Designing a small binder for SecB

A proline sits in a largely hydrophobic loop of SecB, a protein-export chaperone from Bacillaceae. That loop and a neighboring strand form the core of the site addressed by this 63-residue minibinder. All structures and binding effects here come from calculation, not experiment.

Target sequence: MAGLIFEDYIVKELFFKKNIDFNQTDSVNLSTNFQCRISIQEVYATVELTCTLGELEDKASPFAIKVVLEGKFEFNDRESEDVSFESYLLNNAIAILFPYLRMLISDLLSRSNEFPTLNLPVINVAKMLQENNSIKISYD

Starting binder: MKFTLKKGKWYEPFEDKEDLIEWGRSYIDEFEEEDDLSDEELAEKIEEYFIENSGLPPEFLNQ

Folding the sequences together gives this model.
């Protein structure tokens, strides 16, 4: 691993709740929201990636899902190739975590045993987060 | 992004082919700099990508 070292991740939240107020009409609409929080302390950082799927306040949403995971990363300045720690975190760290997030959401929905499998598309979620100003960085 | 459920399948809605292409160039690295394909060919490739990688076909709202 070059300038970015991934240690591991933890799952901070797995939430699924069926929407008792769901009105079975002509269509189901699920909206997603992604957010990322990065906390940097010298050469160490945590990257917290949050995804919500559906809303209990929306009659078109049959459920709500929330998954929060947090990865731990370390900067190896000697092998950084002139790329900053922040740049590795904003791009590579998020890309490392996204497959785990995809798996957790798919598994969680499948456990409801009511809906077909939903796999989030394989996308550059880091770019999406940046364009939506949904990344917060703090220094400890 | 949004997902719809119709007849037991999930779909990702787009307004039209142009919307799908713009989205694909923005968020799918493989297509970001694709300049050699016609719009029809590119849209077909992006649709194939969605199906192959997620089983999540696009749906066009302006039909």
């Amino acid at each position: 691993m070059a300038g970015l070292i991934f240690e591991d991740y933890i799952v901070k939240e797995l939430f699924f709740k069926k929407n008792i107020d769901f009105n079975q009409t002509d269509s189901v609409n699920l909206s997603t929201n992604f957010q990322c929080r990065i906390s940097i302390q010298e050469v160490y950082a945590t990257v917290e990636l949050t995804c919500t799927l559906g809303e209990l306040e929306d009659k078109a949403s049959p459920f709500a899902i929330k998954v929060v995971l947090e990865g731990k990363f370390e900067f190896n300045d000697r092998e950084s190739e002139d790329v900053s720690f922040e740049s590795y975190l904003l791009n590579n760290a998020i890309a490392i975590l996204f497959p785990y997030l995809r798996m957790l959401i798919s598994d969680l929905l499948s456990r409801s045993n009511e809906f077909p499998t939903l796999n989030l598309p394989v996308i550059n979620v880091a770019k999406m987060l940046q364009e939506n100003n949904s990344i917060k960085i703090s220094y400890d | 992004m949004k997902f719809t459920l119709k007849k037991g399948k999930w779909y990702e809605p787009f307004e039209d082919k142009e919307d799908l292409i713009e989205w694909g160039r923005s968020y799918i690295d493989e297509f970001e700099e694709e300049d050699d394909l016609s719009d029809e060919e590119l849209a077909e490739k992006i649709e194939e990508y969605f199906i192959e990688n997620s089983g999540l076909p696009p749906e066009f709202l302006n039909q």

The proline is the target's P121. Each variant is compared with the working design, the best one so far, and edits always refer to the binder.

What does M1N do at the binder's tip, where methionine rests against the target's F34, P121 and I123 and hydrogen-bonds through its backbone to target T32? It is predicted to weaken binding. Asparagine keeps the hydrogen bonds but loses the packing, probably because a short polar side chain suits this greasy patch poorly.

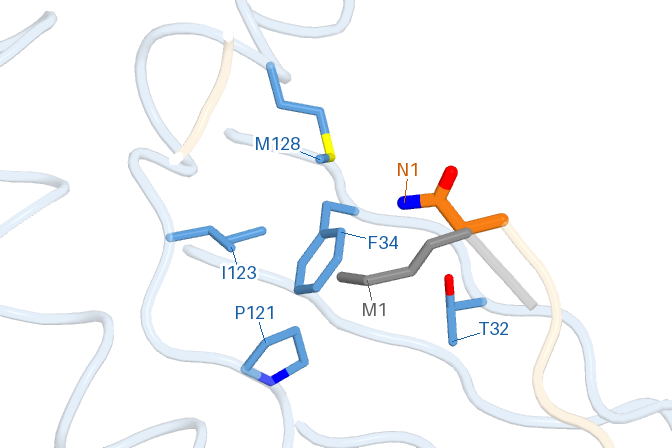
M1N near target T32, F34, P121, I123 and M128, with the old side chain gray, the new one orange and target residues blue. These views use one predicted model apiece and draw its polar contacts as dashes; only those that persist from model to model count as bonds in the text.

Can F60L matter, when this strand residue has no lasting contact with SecB? The edit is predicted to be advantageous and joins the working design. Leucine also stays off the target, but binder L56 now reaches target L118, so the benefit may come from a shift within the binder.

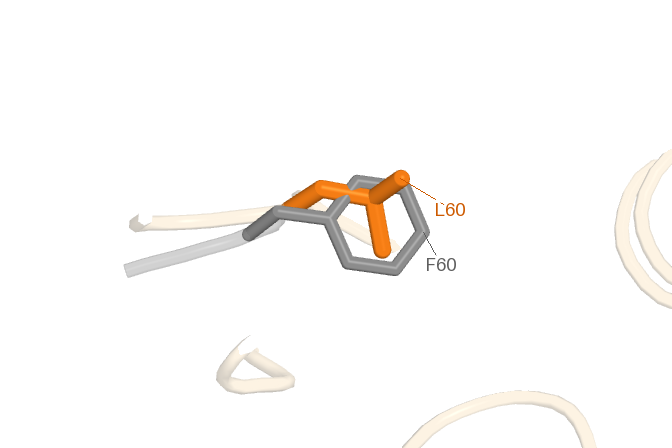
F60L, with no target residue close enough to draw.

How does K9R fare, replacing a strand lysine that only grazes target P116? The calculation strongly disfavors it. Arginine finds no stable partner, and packing is lost between binder M1 and target T32 and between binder L56 and target L118. The charge is unchanged, and these contacts hardly explain so large a drop.

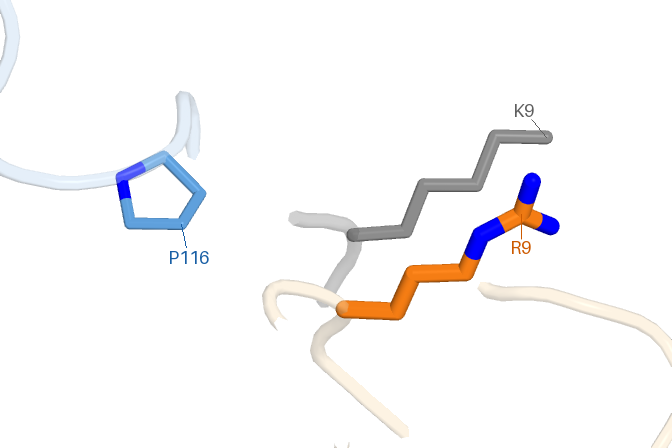
K9R beside target P116.

What follows from Y49T/N53S in the second helix? Both original residues lie against target V122; Y49 also hydrogen-bonds to its backbone, while the backbone of N53 bonds to target R102. The pair is predicted to be very damaging. S53 keeps its contacts, but T49 loses hold of V122, and binder L5 and S54 lose backbone hydrogen bonds. Threonine is probably too short, though the pair cannot establish that.

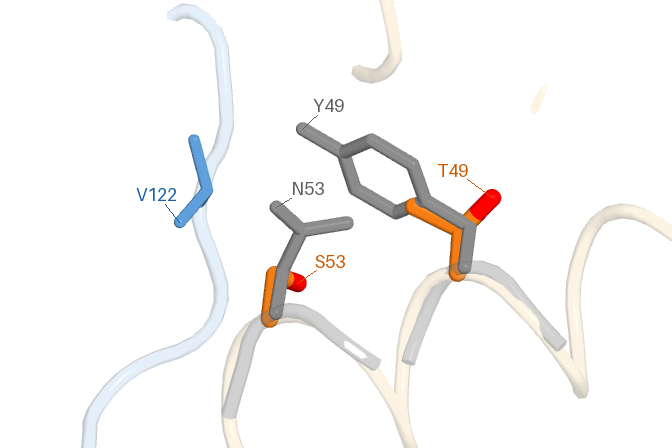
Y49T/N53S beside target V122.

And N53S alone, changing only the asparagine that touches target V122 and R102? It is predicted to be tolerated, with no gain, and is not kept. Serine still meets V122, although the R102 bond disappears. This points to Y49T as the source of the preceding loss.

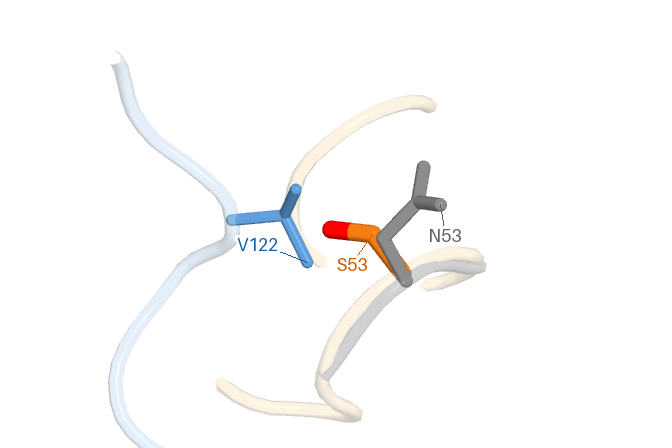
N53S beside target V122.

What about Y49F, which removes just the hydroxyl from the tyrosine at target V122? By the model, this variant is much less likely to bind. The ring still touches V122, but the hydrogen bond to its backbone is gone and several contacts elsewhere loosen. Both replacements of Y49 lose that bond, suggesting that it anchors the helix.

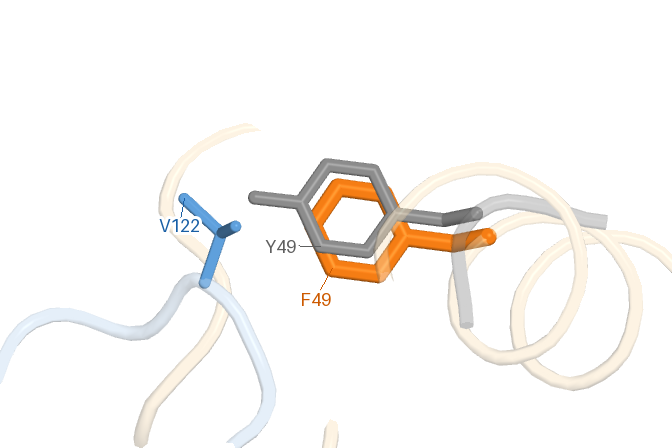
Y49F beside target V122.

How does L5M/S54T turn out? Strand residue L5 lies against the target's V28, F115 and P116, while helix residue S54 touches and hydrogen-bonds to target N119. The pair is predicted to weaken binding sharply. M5 loses P116, T54 adds target P121, and binder M1 loses much of its packing. New contacts appear elsewhere, apparently without compensating, and neither edit can be blamed alone.

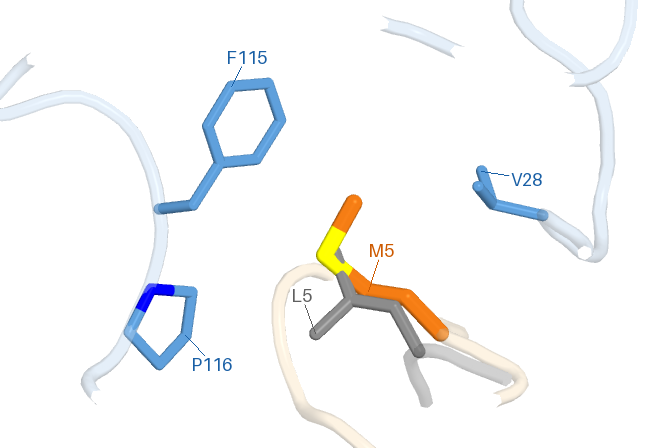
L5M beside target V28, F115 and P116.

What happens with S26A/L56F, given that S26 bonds through its backbone to target K127 and loop residue L56 covers target L118 and P121? The calculation disfavors it. Alanine preserves the backbone bond, but F56 merely brushes target N119, and binder S54 loses its bond to that residue. The ring may fit poorly, though the edits are not separated here.

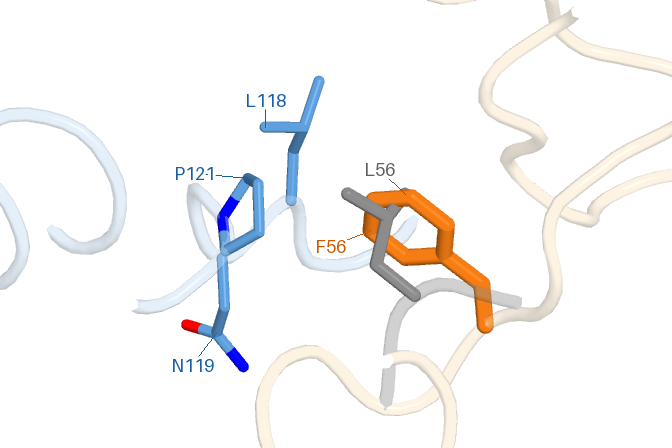
L56F near target L118, N119 and P121.

Where does T4I/D29Q lead? T4 only skims the target's V28 and N29, whereas loop residue D29 touches and hydrogen-bonds to target N124. The combination is predicted to be harmful. Isoleucine adds no real contact, and glutamine leaves N124. The short, charged aspartate may suit that amide better, although T4I could contribute too.

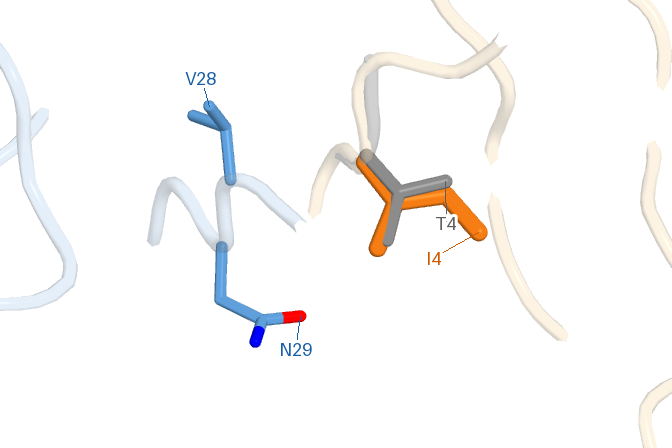
T4I beside target V28 and N29.

What does N53D bring to the position touching target V122 and R102? It is predicted to weaken binding. Aspartate stays against V122 but loses the R102 bond and forms no salt bridge. Serine loses that bond at no apparent cost, so an unpaired charge beside the hydrophobic valine is a likelier cause.

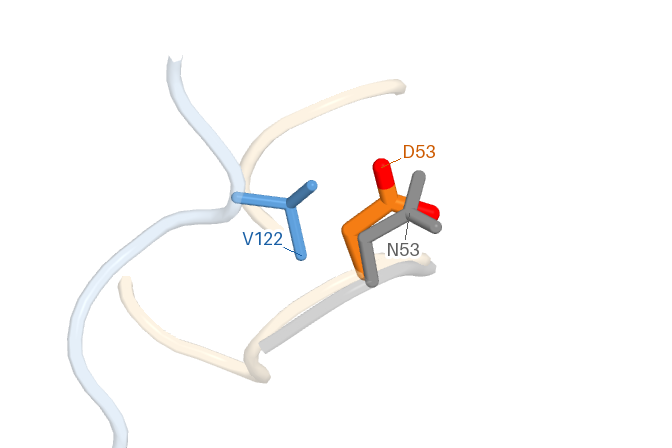
N53D beside target V122.

How does S26E/F50L compare, changing the serine bonded to target K127 and a helix phenylalanine resting on target P121? The calculation favors it, and both edits are carried forward. E26 keeps the backbone bond and touches target E131, despite their like charges. L50 draws back from P121, while binder W23 gains contact there. Repacking around the proline or glutamate's suitability for a helix might help, but the credit cannot be divided.

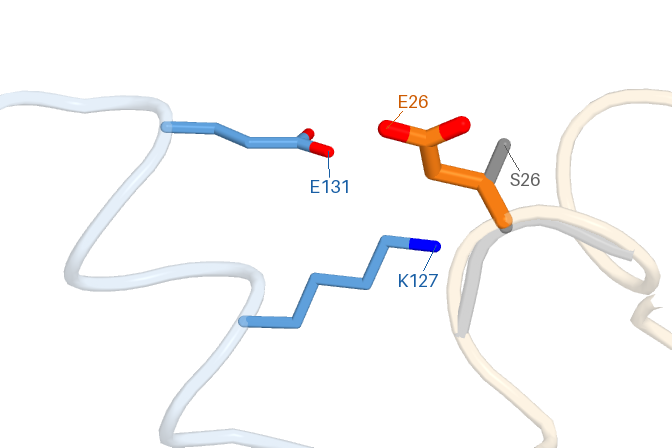
S26E beside target K127 and E131.

What does L56F do by itself, now that the leucine touches only target P121? It is predicted to be very harmful. Phenylalanine leaves P121 and just grazes the target's L118 and N119, while binder W10 loses target F115 and binder W23 loses P121. As in the earlier pair, the rigid ring seems unable to take leucine's place.

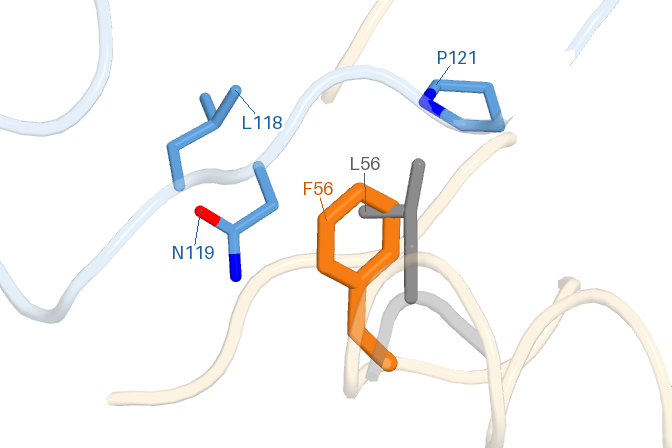
L56F near target L118, N119 and P121.

What comes of G8S, at a loop glycine with only a glancing contact to target P116? The variant is far less likely to bind, by the model, which cannot place it reliably on SecB. Glycine allows backbone angles that serine resists, so it may shape the turn between the strands carrying binder F3 and W10.

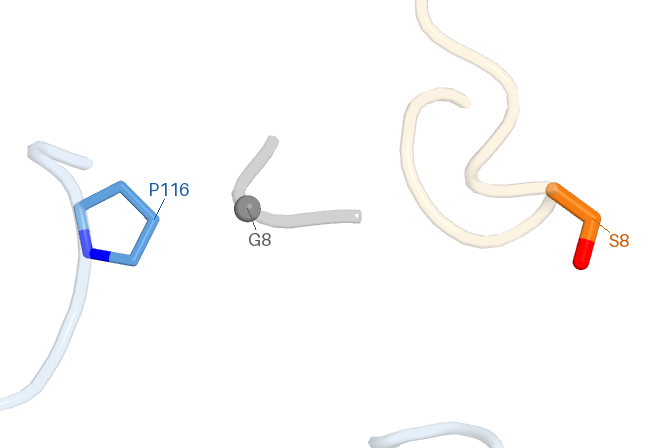
G8S beside target P116, with the variant laid onto the earlier design's pose.

Does N53S behave differently in the updated working design, where asparagine still contacts target V122 and R102? Again it is predicted to be harmless, without benefit, and is left out. Serine retains V122 and drops the R102 bond, which appears dispensable.

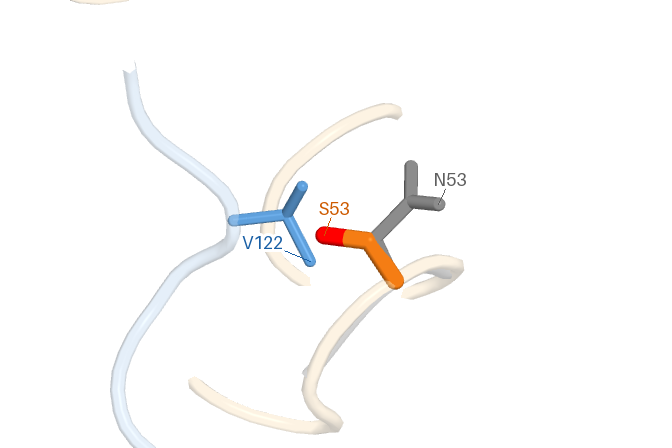
N53S beside target V122.

How does L56M fare in place of the leucine on target P121? It is predicted to leave binding about the same and is not adopted. Methionine moves to target L118, while binder S54 picks up P121. A flexible hydrophobic chain can probably settle where a ring cannot.

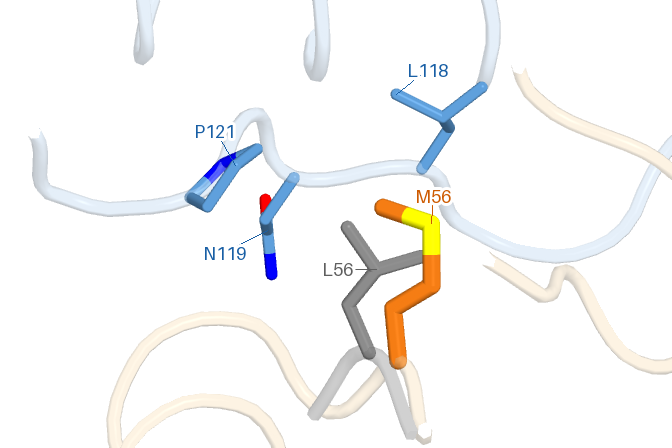
L56M near target L118, N119 and P121.

What is the effect of F3M/W10F? F3 sits among the target's T32, L53, L118, L120 and P121. W10 spans the target's V28, L30, F63, F115, P116 and L118, and hydrogen-bonds to the P116 backbone. The pair is predicted to be severely damaging, and no trustworthy bound arrangement emerges. Methionine lacks the ring, and phenylalanine lacks tryptophan's breadth and hydrogen-bond donor, so either edit or both could undo this hydrophobic core.

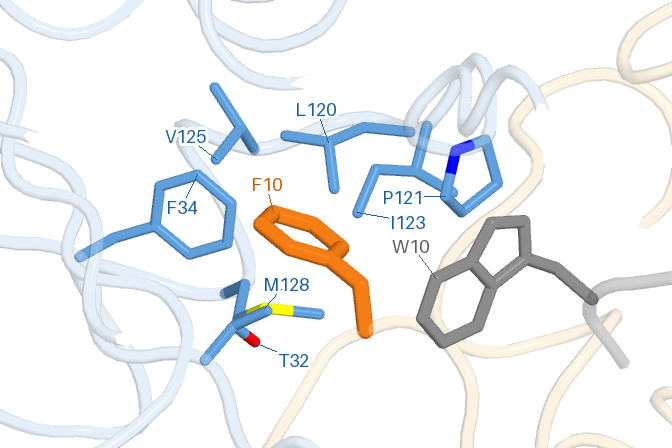
W10F with the variant laid onto the earlier design's pose, showing target T32, F34, L120, P121, I123, V125 and M128.

What about P13V/N53S, pairing a strand proline that has no lasting target contact with the asparagine at target V122 and R102? It is predicted to strengthen binding, and both edits are kept. V13 stays off the target and S53 touches only V122, while binder T4 bonds to the backbone of target V28 and binder E26 settles against target K127. Since N53S alone makes little difference, P13V probably supplies the gain, perhaps because valine suits a strand better.

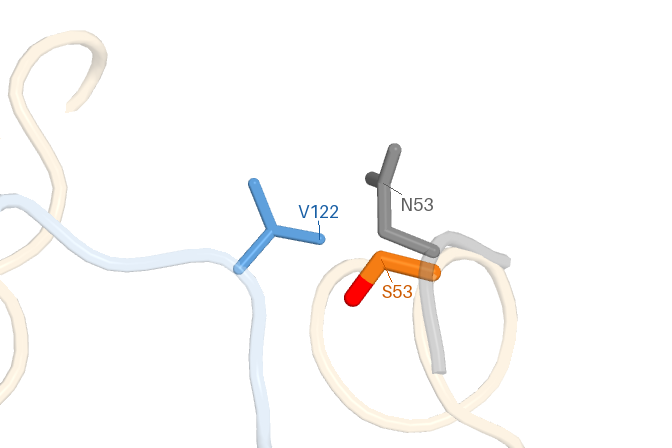
N53S beside target V122.

This variant is the best overall. It carries P13V/S26E/F50L/N53S/F60L and is far more likely to bind than the starting design, by the model. Its confidently predicted interface also includes a salt bridge between binder E32 and target K127.

Final binder: MKFTLKKGKWYEVFEDKEDLIEWGREYIDEFEEEDDLSDEELAEKIEEYLIESSGLPPELLNQ

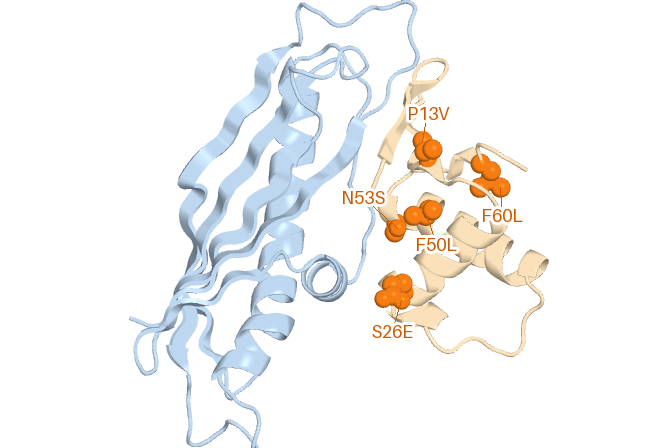
The final complex, with the target pale blue, the binder pale orange and side chains that differ from the start shown as orange spheres.

The predictions favor a binder that pairs its backbone with the target's L30 and T32 and covers the adjoining hydrophobic surface. On the binder, that means a long nonpolar side chain at position 1 and large aromatics at 3 and 10, the latter pair tested only together. Tyrosine at 49 supplies a hydroxyl for the backbone of target V122. Position 56 accepts leucine or methionine, and 53 a small, uncharged polar residue. Binder W23 and Y27 lie against target I123 throughout most of these comparisons but are never edited.

The calculations also favor keeping the binder's G8 and K9 and, less certainly, its L5, S54 and D29. They argue against asparagine at 1, aspartate at 53, phenylalanine at 56 and losing the hydroxyl at 49. Valine at 13 and leucine at 60 suggest that residues off the interface also count, probably by shaping the fold that presents these side chains to SecB.